# Shaping a Minibinder for B1L550

The target is the protein with UniProt accession B1L550, or possibly one domain of it. Its binding site combines a helical face with neighbouring strands and loops, where nonpolar side chains lie among many charged ones.

Target sequence: MRLPEELLERARDIHSEAPSHRIKLDRVGSFGLKVPVEFKGFLLLAEADVWVSLPEGRRGVDLSRQVEAIYELSNPPKDPFSLCREAAISLLEKLNYADSSGVSIRFDAPLQDGESLKYYGVEISSIASDEIINKIRVEILGMTACPCTAELIRAYKSSEIAATHTQRSLGILEVSTKAEHPDPDKLASIIERAMSSPLRTYTKRPDEGGLVIRSLSNARLAEDVVREMIHLFLEEFGHLPEDTHILAAVRSMESVHMHDIYAERSFSLDEIRKEISSH

Starting minibinder, 82 residues long: DPVEEARKYFLEAIKLILEALKLLRKGDVEEAAELYEEALELLEEALEIAIEAGNERLIKIIKRLIELVEKLIEKLEKKLKG

Here is the predicted structure of the unmutated complex.
């Protein structure tokens, strides 16, 4: 059933009124929207959040315009990075009382893994005001091997036994920049190369044995995984603006502990370059 | 570096688009239209450079933003006529 449009002339416009308490709001949004995206030839179902600032003199946000801003741009499906940026701009155009807007898009990205696929987590955002700040967070699982236990077992069993505990570890790279979003595949690659070994969707026994041997040969502390991620990031993305902010982290699901181990470093490109050059 | 030059034009175009939106809030429609046109010129320069450099991700991003700005101009022109 559709109501007559003539009613719009008779009804109060509640949203445009001043509120009883004149308090600005930082984020008023529609969260958990389902949107289609196209990524590397795949049609993926993504989850999106959209929001705007609300000035102290405006009672409410036109929520239908807010949702329209992203849905108009999502059909036909397009790449999530363009959708994110363009929706942030469209929000400011459609909701002209807002000083800022934001869009976030979350999806599982496919990555070729031999004859099959594996997936890693991607969340992107664009926040528009006087400029657009683009953020990307990539999360991918890898294998880590403990070097301390490996050395102890080596000393105990000489060269006859190479062993240590191995576990899945979640690597995280998060980048906030004025430039375009970094390529998530490159971020995922940095994380995997920093780990002791990548994880596979499946392996046959000879390949599984090789994976374990690789991880033992490349045993790393969680702290050194983070340091290696930073090193590799700077090689690939050192060209980004100096005020680009990065978080590099590892959460290791230690196979011999009841709990996880966590290591993290955040920095700007300007900050880390000064730190490295002082040594 | 050509890729860095293309990014510079791209970022400047974004700033012009956002400034045009602020002008529209104030009712400065003709000035906003001028900023949209200037943003388009910068994006077309950025696109030419990105194509020459072969940077496929940047090419896609620029082309899509050009399409958005063209729609914004068209929408604004309808308001001026109506």
């Amino acid at each position: 059933m559709r109501l007559p449009e003539e009613l719009l002339e008779r009804a109060r416009d509640i949203h445009s009124e001043a509120p009883s308490h004149r308090i600005k709001l930082d984020r008023v949004g529609s969260f958990g929207l389902k949107v289609p995206v196209e990524f590397k030839g795949f049609l993926l179902l993504a989850e999106a959040d959209v929001w705007v600032s609300l000035p102290e003199g405006r009672r409410g946000v036109d929520l239908s315009r807010q949702v329209e801003a992203i849905y108009e741009l999502s059909n036909p499906p397009k790449d999530p990075f363009s959708l994110c940026r363009e929706a942030a701009i469209s929000l400011l155009e459609k909701l002209n009382y807002a000083d800022s807007s934001g869009v976030s898009i979350r999806f599982d990205a496919p990555l070729q893994d031999g004859e099959s696929l594996k997936y890693y987590g991607v969340e992107i955002s664009s926040i528009a005001s006087d400029e657009i700040i683009n953020k990307i967070r990539v999360e991918i699982l890898g294998m880590t091997a403990c070097p301390c236990t490996a050395e102890l077992i080596r000393a105990y069993k000489s060269s006859e036994i190479a062993a240590t505990h191995t576990q899945r570890s979640l690597g995280i790279l998060e980048v906030s920049t004025k430039a375009e979003h970094p390529d998530p595949d490159k971020l995922a690659s940095i994380i995997e190369r920093a780990m002791s070994s990548p994880l596979r969707t499946y392996t046959k026994r000879p390949d599984e044995g090789g994976l374990v041997i690789r991880s033992l040969s490349n045993a790393r502390l969680a702290e050194d995984v983070v340091r290696e991620m930073i090193h590799l990031f700077l090689e690939e993305f050192g060209h980004l603006p100096e005020d680009t902010h990065i978080l590099a982290a590892v959460r290791s699901m230690e196979s011999v502990h009841m709990h996880d181990i966590y290591a993290e470093r955040s920095f700007s490109l300007d900050e880390i370059r000064k730190e490295i050059s002082s040594h | 570096d050509p890729v860095e030059e293309a990014r510079k034009y791209f970022l400047e175009a974004i700033k012009l688009i956002l400034e045009a939106l602020k002008l529209l809030r104030k009712g400065d429609v003709e000035e906003a239209a001028e900023l949209y046109e200037e943003a388009l010129e910068l994006l077309e320069e950025a696109l030419e450079i990105a194509i020459e450099a072969g940077n496929e991700r940047l090419i896609k991003i620029i082309k899509r933003l050009i399409e958005l700005v063209e729609k914004l101009i068209e929408k604004l022109e309808k308001k001026l006529k109506g």

The binder meets the site through its first and third helices. All structures and binding outcomes here come from computation, and none has been measured. Each trial applies script-chosen mutations to the incumbent, the best design so far. Residues belong to the binder unless marked as the target's.

## Helix 3 and its helix 1 neighbours

Problem: On helix 3, R57 touches target D183 and hydrogen-bonds to the backbone of target H181. R64 forms a salt bridge with target D79 and rests on target S82, while L68 lies against target E86 and I89. Should we worry that R57E/R64L/L68Y might wreck binding?

Solution: Yes, binding is predicted to worsen greatly. The binder cannot be placed reliably, so its contacts cannot explain the loss or single out a mutation.

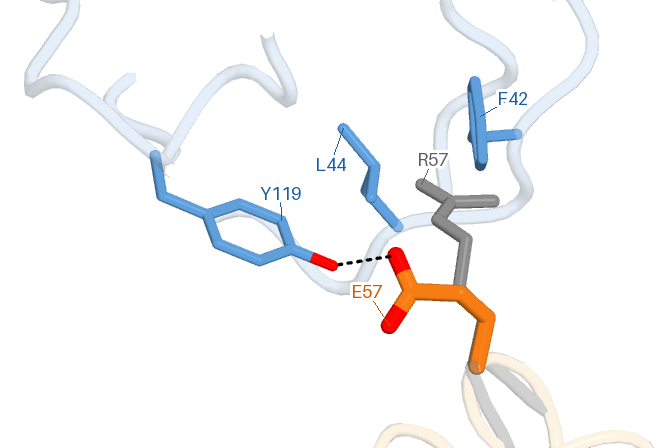
R57E near target F42, L44 and Y119, with the old binder laid onto the new pose (old side chain gray, new one orange, target residues blue). Here and below, any dashes link polar atoms that lie close in one sampled model; the discussion ignores those that don't recur across predictions.

Problem: K22 on helix 1 pairs with target D130, R57 meets target H181 and D183, and I61 on helix 3 touches target R85 and E180. Can K22R/R57E/I61R be regarded as beneficial?

Solution: No, it is predicted to be detrimental. R22 keeps the salt bridge and R61 forms one with target E180, but E57 has no steady partner. R25 also loses its bonds to target N96 and D99, and these losses may outweigh the gain.

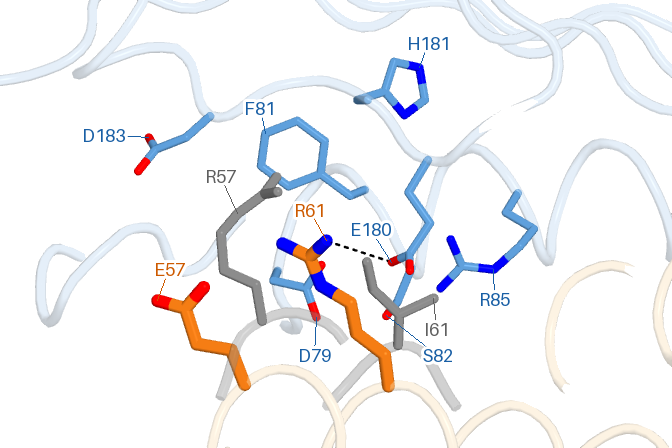
I61R and R57E with target D79, R85, E180, H181 and D183.

Problem: L11 on helix 1 only grazes target K178 and A179, R57 meets target H181 and D183, and R64 pairs with target D79. Would L11E/R57E/R64L make a stronger or weaker binder?

Solution: Neither; predicted binding is comparable. E11 sits near the like charge of target E180, and E57 lacks a steady contact. New packing may compensate, as L64, I14, L18 and L21 reach target K78, R85, I132 and L92, respectively.

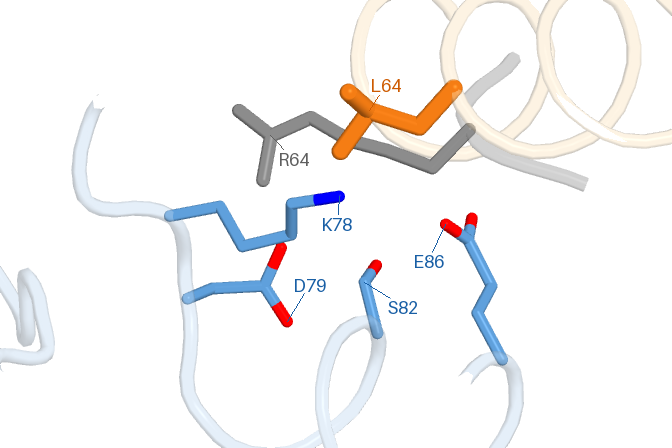
R64L with target K78, D79, S82 and E86.

Problem: R64L alone replaces the arginine that contacts target D79 and S82. Is binding up, down or flat?

Solution: Far down in the prediction, with no dependable placement. The salt bridge may matter in the starting design, although the previous trial shows that its loss is tolerable alongside certain other mutations.

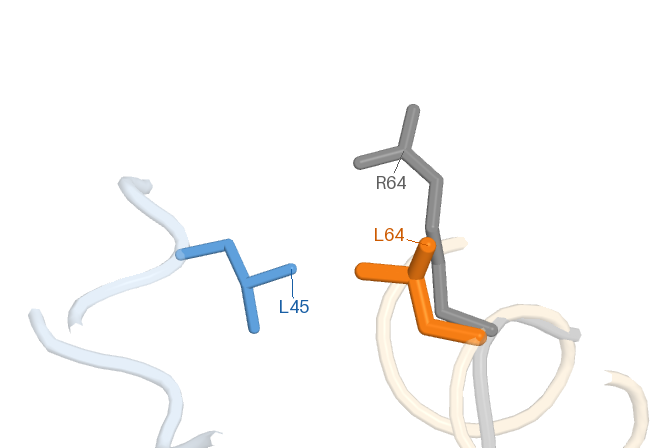
R64L near target L45, with the old binder laid onto the new pose.

Problem: L18 on helix 1 rests against target E131, while R57 contacts target H181 and D183, and R64 contacts target D79 and S82. Does the binder bind better with L18F/R57E/R64L?

Solution: No, it is predicted to bind far worse, and no clear arrangement emerges. Because R64L alone fares similarly, the bulkier phenylalanine cannot be blamed. The starting design remains the incumbent.

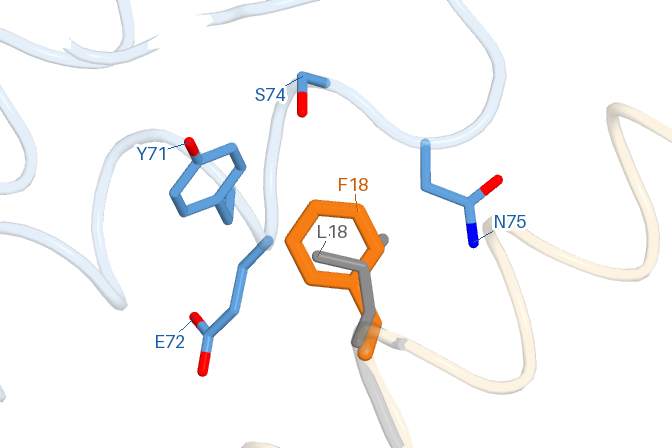
L18F near target Y71, E72, S74 and N75, with the old binder superimposed on the new pose.

Problem: R7 on helix 1 forms a salt bridge with target E180, L11 grazes target K178 and A179, and R64 pairs with target D79. Should we worry that R7W/L11M/R64L might wreck binding?

Solution: No, it is predicted to enhance binding and becomes the incumbent. W7 lies against target E180, M11 reaches target A179 and E180, and L64 meets target K78. I14 gains target I89 and L18 gains target A128 and I132, while R25 and R57 lose hydrogen bonds to the target backbone. Broader packing plausibly repays the lost polar bonds, but the credit belongs to the combination.

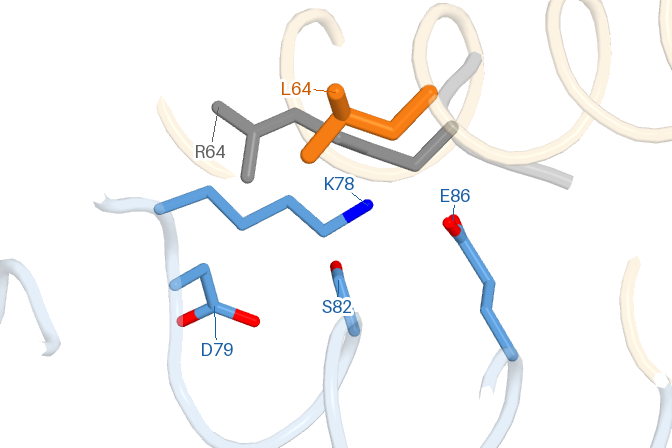
R64L beside target K78, D79, S82 and E86.

## The helical face and flanking loops

Problem: I61 now touches target D79, and L68 lies against target E86 and I89. Can I61T/L68Y be regarded as beneficial?

Solution: No, it is predicted to be inconsequential. The smaller T61 only brushes the target, while Y68 reaches target L73, I89 and S90, hydrogen-bonding to the last one's backbone. Packing lost at M11, I14 and L18 may cancel the gains.

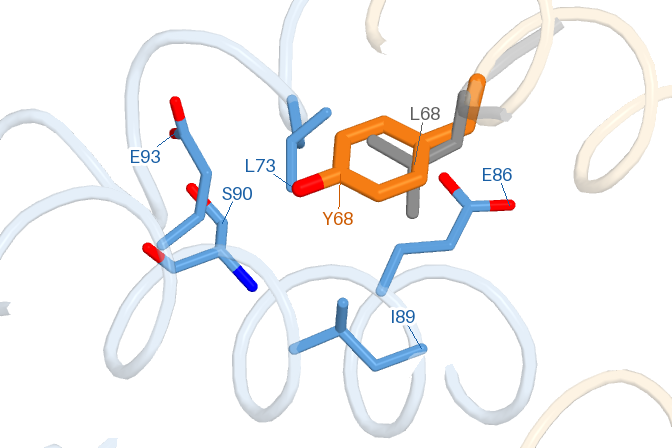
L68Y with target L73, E86, I89, S90 and E93.

Problem: Near opposite ends of helix 1, E4 touches target H239 and K22 pairs with target D130. Would E4R/K22R make a stronger or weaker binder?

Solution: Much weaker, according to the prediction. One mutation reverses a charge and the other preserves one, but without a trustworthy pose the contacts offer no explanation.

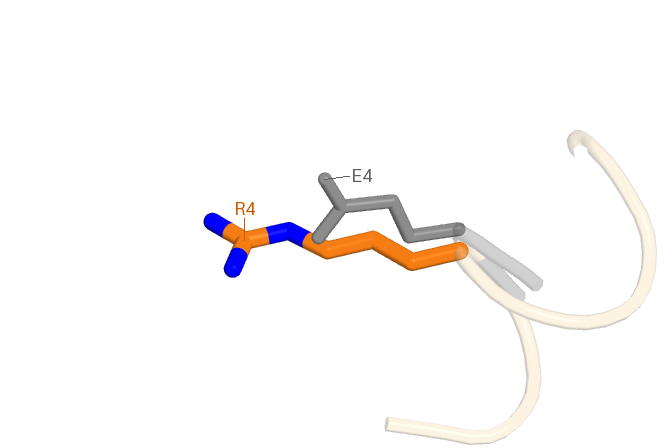
E4R, with the old binder laid onto the new pose and no target residue close enough to draw.

Problem: I61R puts a positive charge where isoleucine touches target D79. Is binding up, down or flat?

Solution: Flat, as modelled. R61 touches target F81 and forms salt bridges with target D79 and E180, but also approaches the positive target R85. Meanwhile R57 trades target D79 for target D183. Repulsion and the cost of stripping water from charges may offset the new attraction.

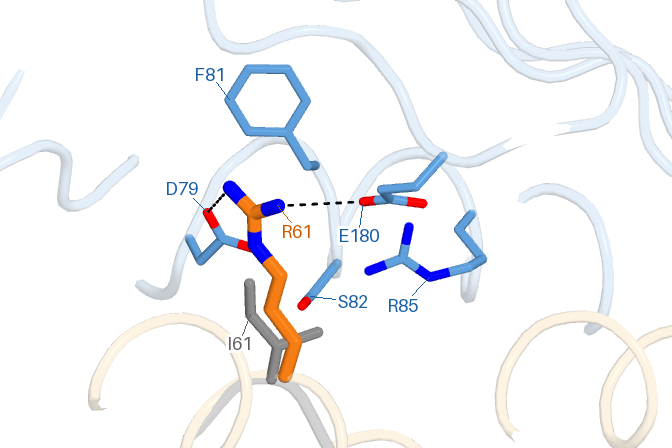
I61R among target D79, F81, S82, R85 and E180.

Problem: On helix 1, F10 rests on target R85, L21 touches target E93, and K22 pairs with target D130. On helix 3, L65 has a backbone hydrogen bond to target E86. Does the binder bind better with F10Y/L21I/K22R/L65M?

Solution: Yes, slightly better in the prediction, and this becomes the incumbent. Y10 adds a hydrogen bond to target R85, I21 keeps target E93, R22 adds packing and a backbone hydrogen bond at target D130, and M65 reaches target I89. Retaining old contacts while adding new ones probably helps, though no mutation is tested alone.

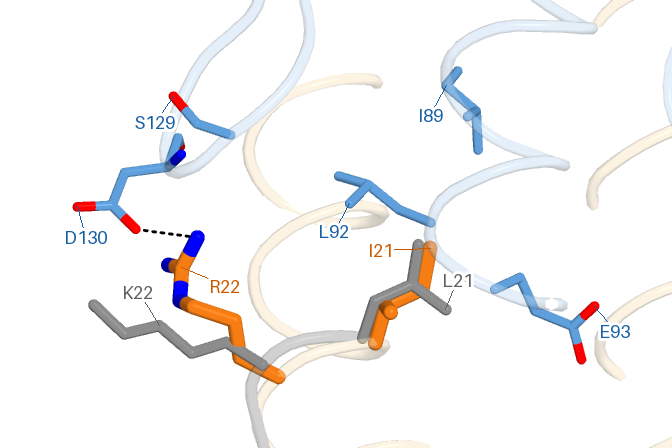
L21I and K22R with target I89, L92, E93, S129 and D130.

## The ends of the interface

Problem: R25, late in helix 1, touches target N96 and hydrogen-bonds to the backbone of target L92, N96 and A98. Should we worry that R25Y might wreck binding?

Solution: Yes, predicted binding worsens sharply, and the binder's position becomes uncertain. Arginine can donate hydrogen bonds to several backbone carbonyls at once, an arrangement that tyrosine's single hydroxyl probably cannot replace.

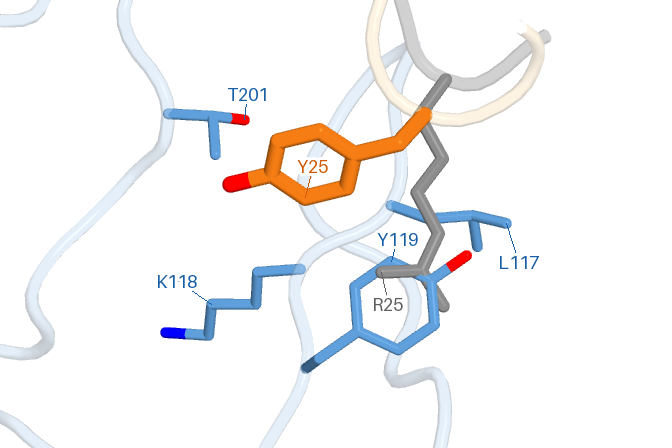
R25Y near target L117, K118, Y119 and T201, with the old binder superimposed on the new pose.

Problem: E4 hydrogen-bonds to target H239, I21 touches target E93, and I61 now only skims target D79, S82 and R85. Can E4R/I21L/I61R be regarded as beneficial?

Solution: No, its predicted effect is negligible. R4 and L21 keep the same partners. R61 meets target F81 and pairs with target D79, but nearby target R85 may again cancel the benefit.

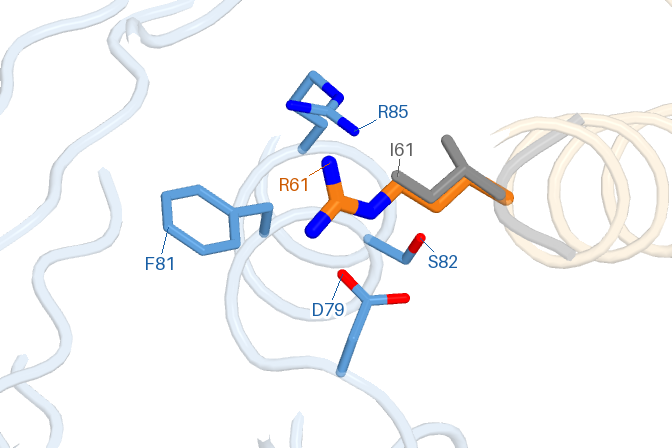
I61R with target D79, F81, S82 and R85.

Problem: E4R/I61R leaves I21 in place, changing only the glutamate at target H239 and the isoleucine skimming target D79, S82 and R85. Would the result be a stronger or weaker binder?

Solution: Neither; computed binding is about the same. R4 holds target H239, and R61 bridges target D79 and E180, still close to target R85. Extra salt bridges seem to buy little amid these mixed charges.

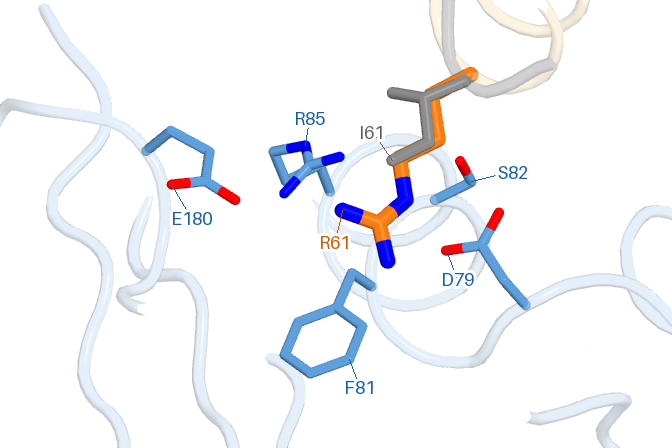
I61R beside target D79, F81, S82, R85 and E180.

Problem: E4 hydrogen-bonds to target H239, and R57 now only brushes target D79 and F81. Is binding up, down or flat after E4R/R57E?

Solution: Slightly up in the prediction, so both mutations carry forward. R4 preserves the contacts with target H239, while E57 has no steady partner. The contacts do not explain this small gain.

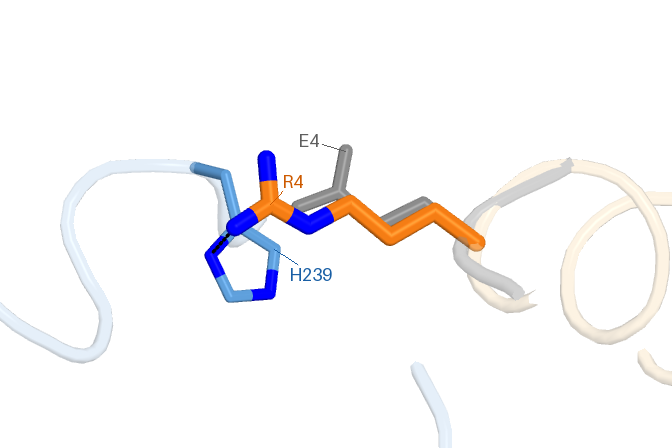
E4R beside target H239.

## The whole interface

The best design overall carries E4R/R7W/F10Y/L11M/L21I/K22R/R57E/R64L/L65M. It is predicted to bind far better than the start, with a confidently modelled interface.

Final sequence: DPVREAWKYYMEAIKLILEAIRLLRKGDVEEAAELYEEALELLEEALEIAIEAGNEELIKIIKLMIELVEKLIEKLEKKLKG

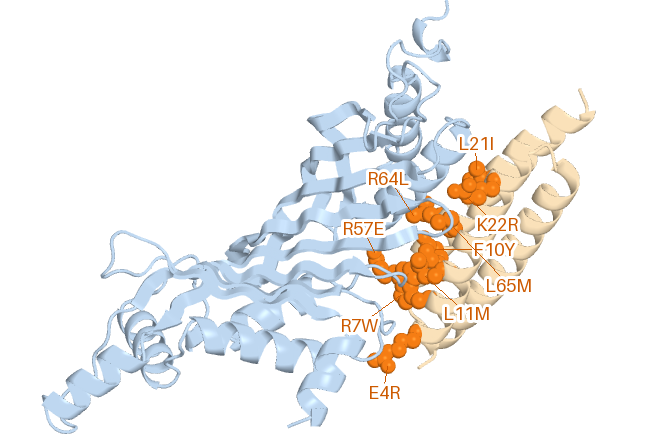
The final complex, with the target pale blue, the binder pale orange and side chains that differ from the start as orange spheres.

The predictions favor a largely nonpolar face on helix 1. Aromatic W7 and Y10 cover target R85, with W7 also reaching target E180, and M11 meets target A179. Aliphatic I14, L18 and I21 span target I89, L92, A128 and I132. On helix 3, nonpolar L64, M65, L68 and L72 lie along target K78, E86, I89 and E93, while positive K75 pairs with target E93.

At the ends of helix 1, the favored side chains make polar bonds: position 4 with target H239, a positive residue at 22 with target D130, and especially arginine at 25 with the backbone of target L92, N96 and A98.

The predictions argue against tyrosine at 25 and against removing R64 without compensating changes elsewhere. They show no benefit from arginine at 61, despite its salt bridges. Because a mutation can appear in both better and worse designs, each is best judged alongside the mutations that accompany it.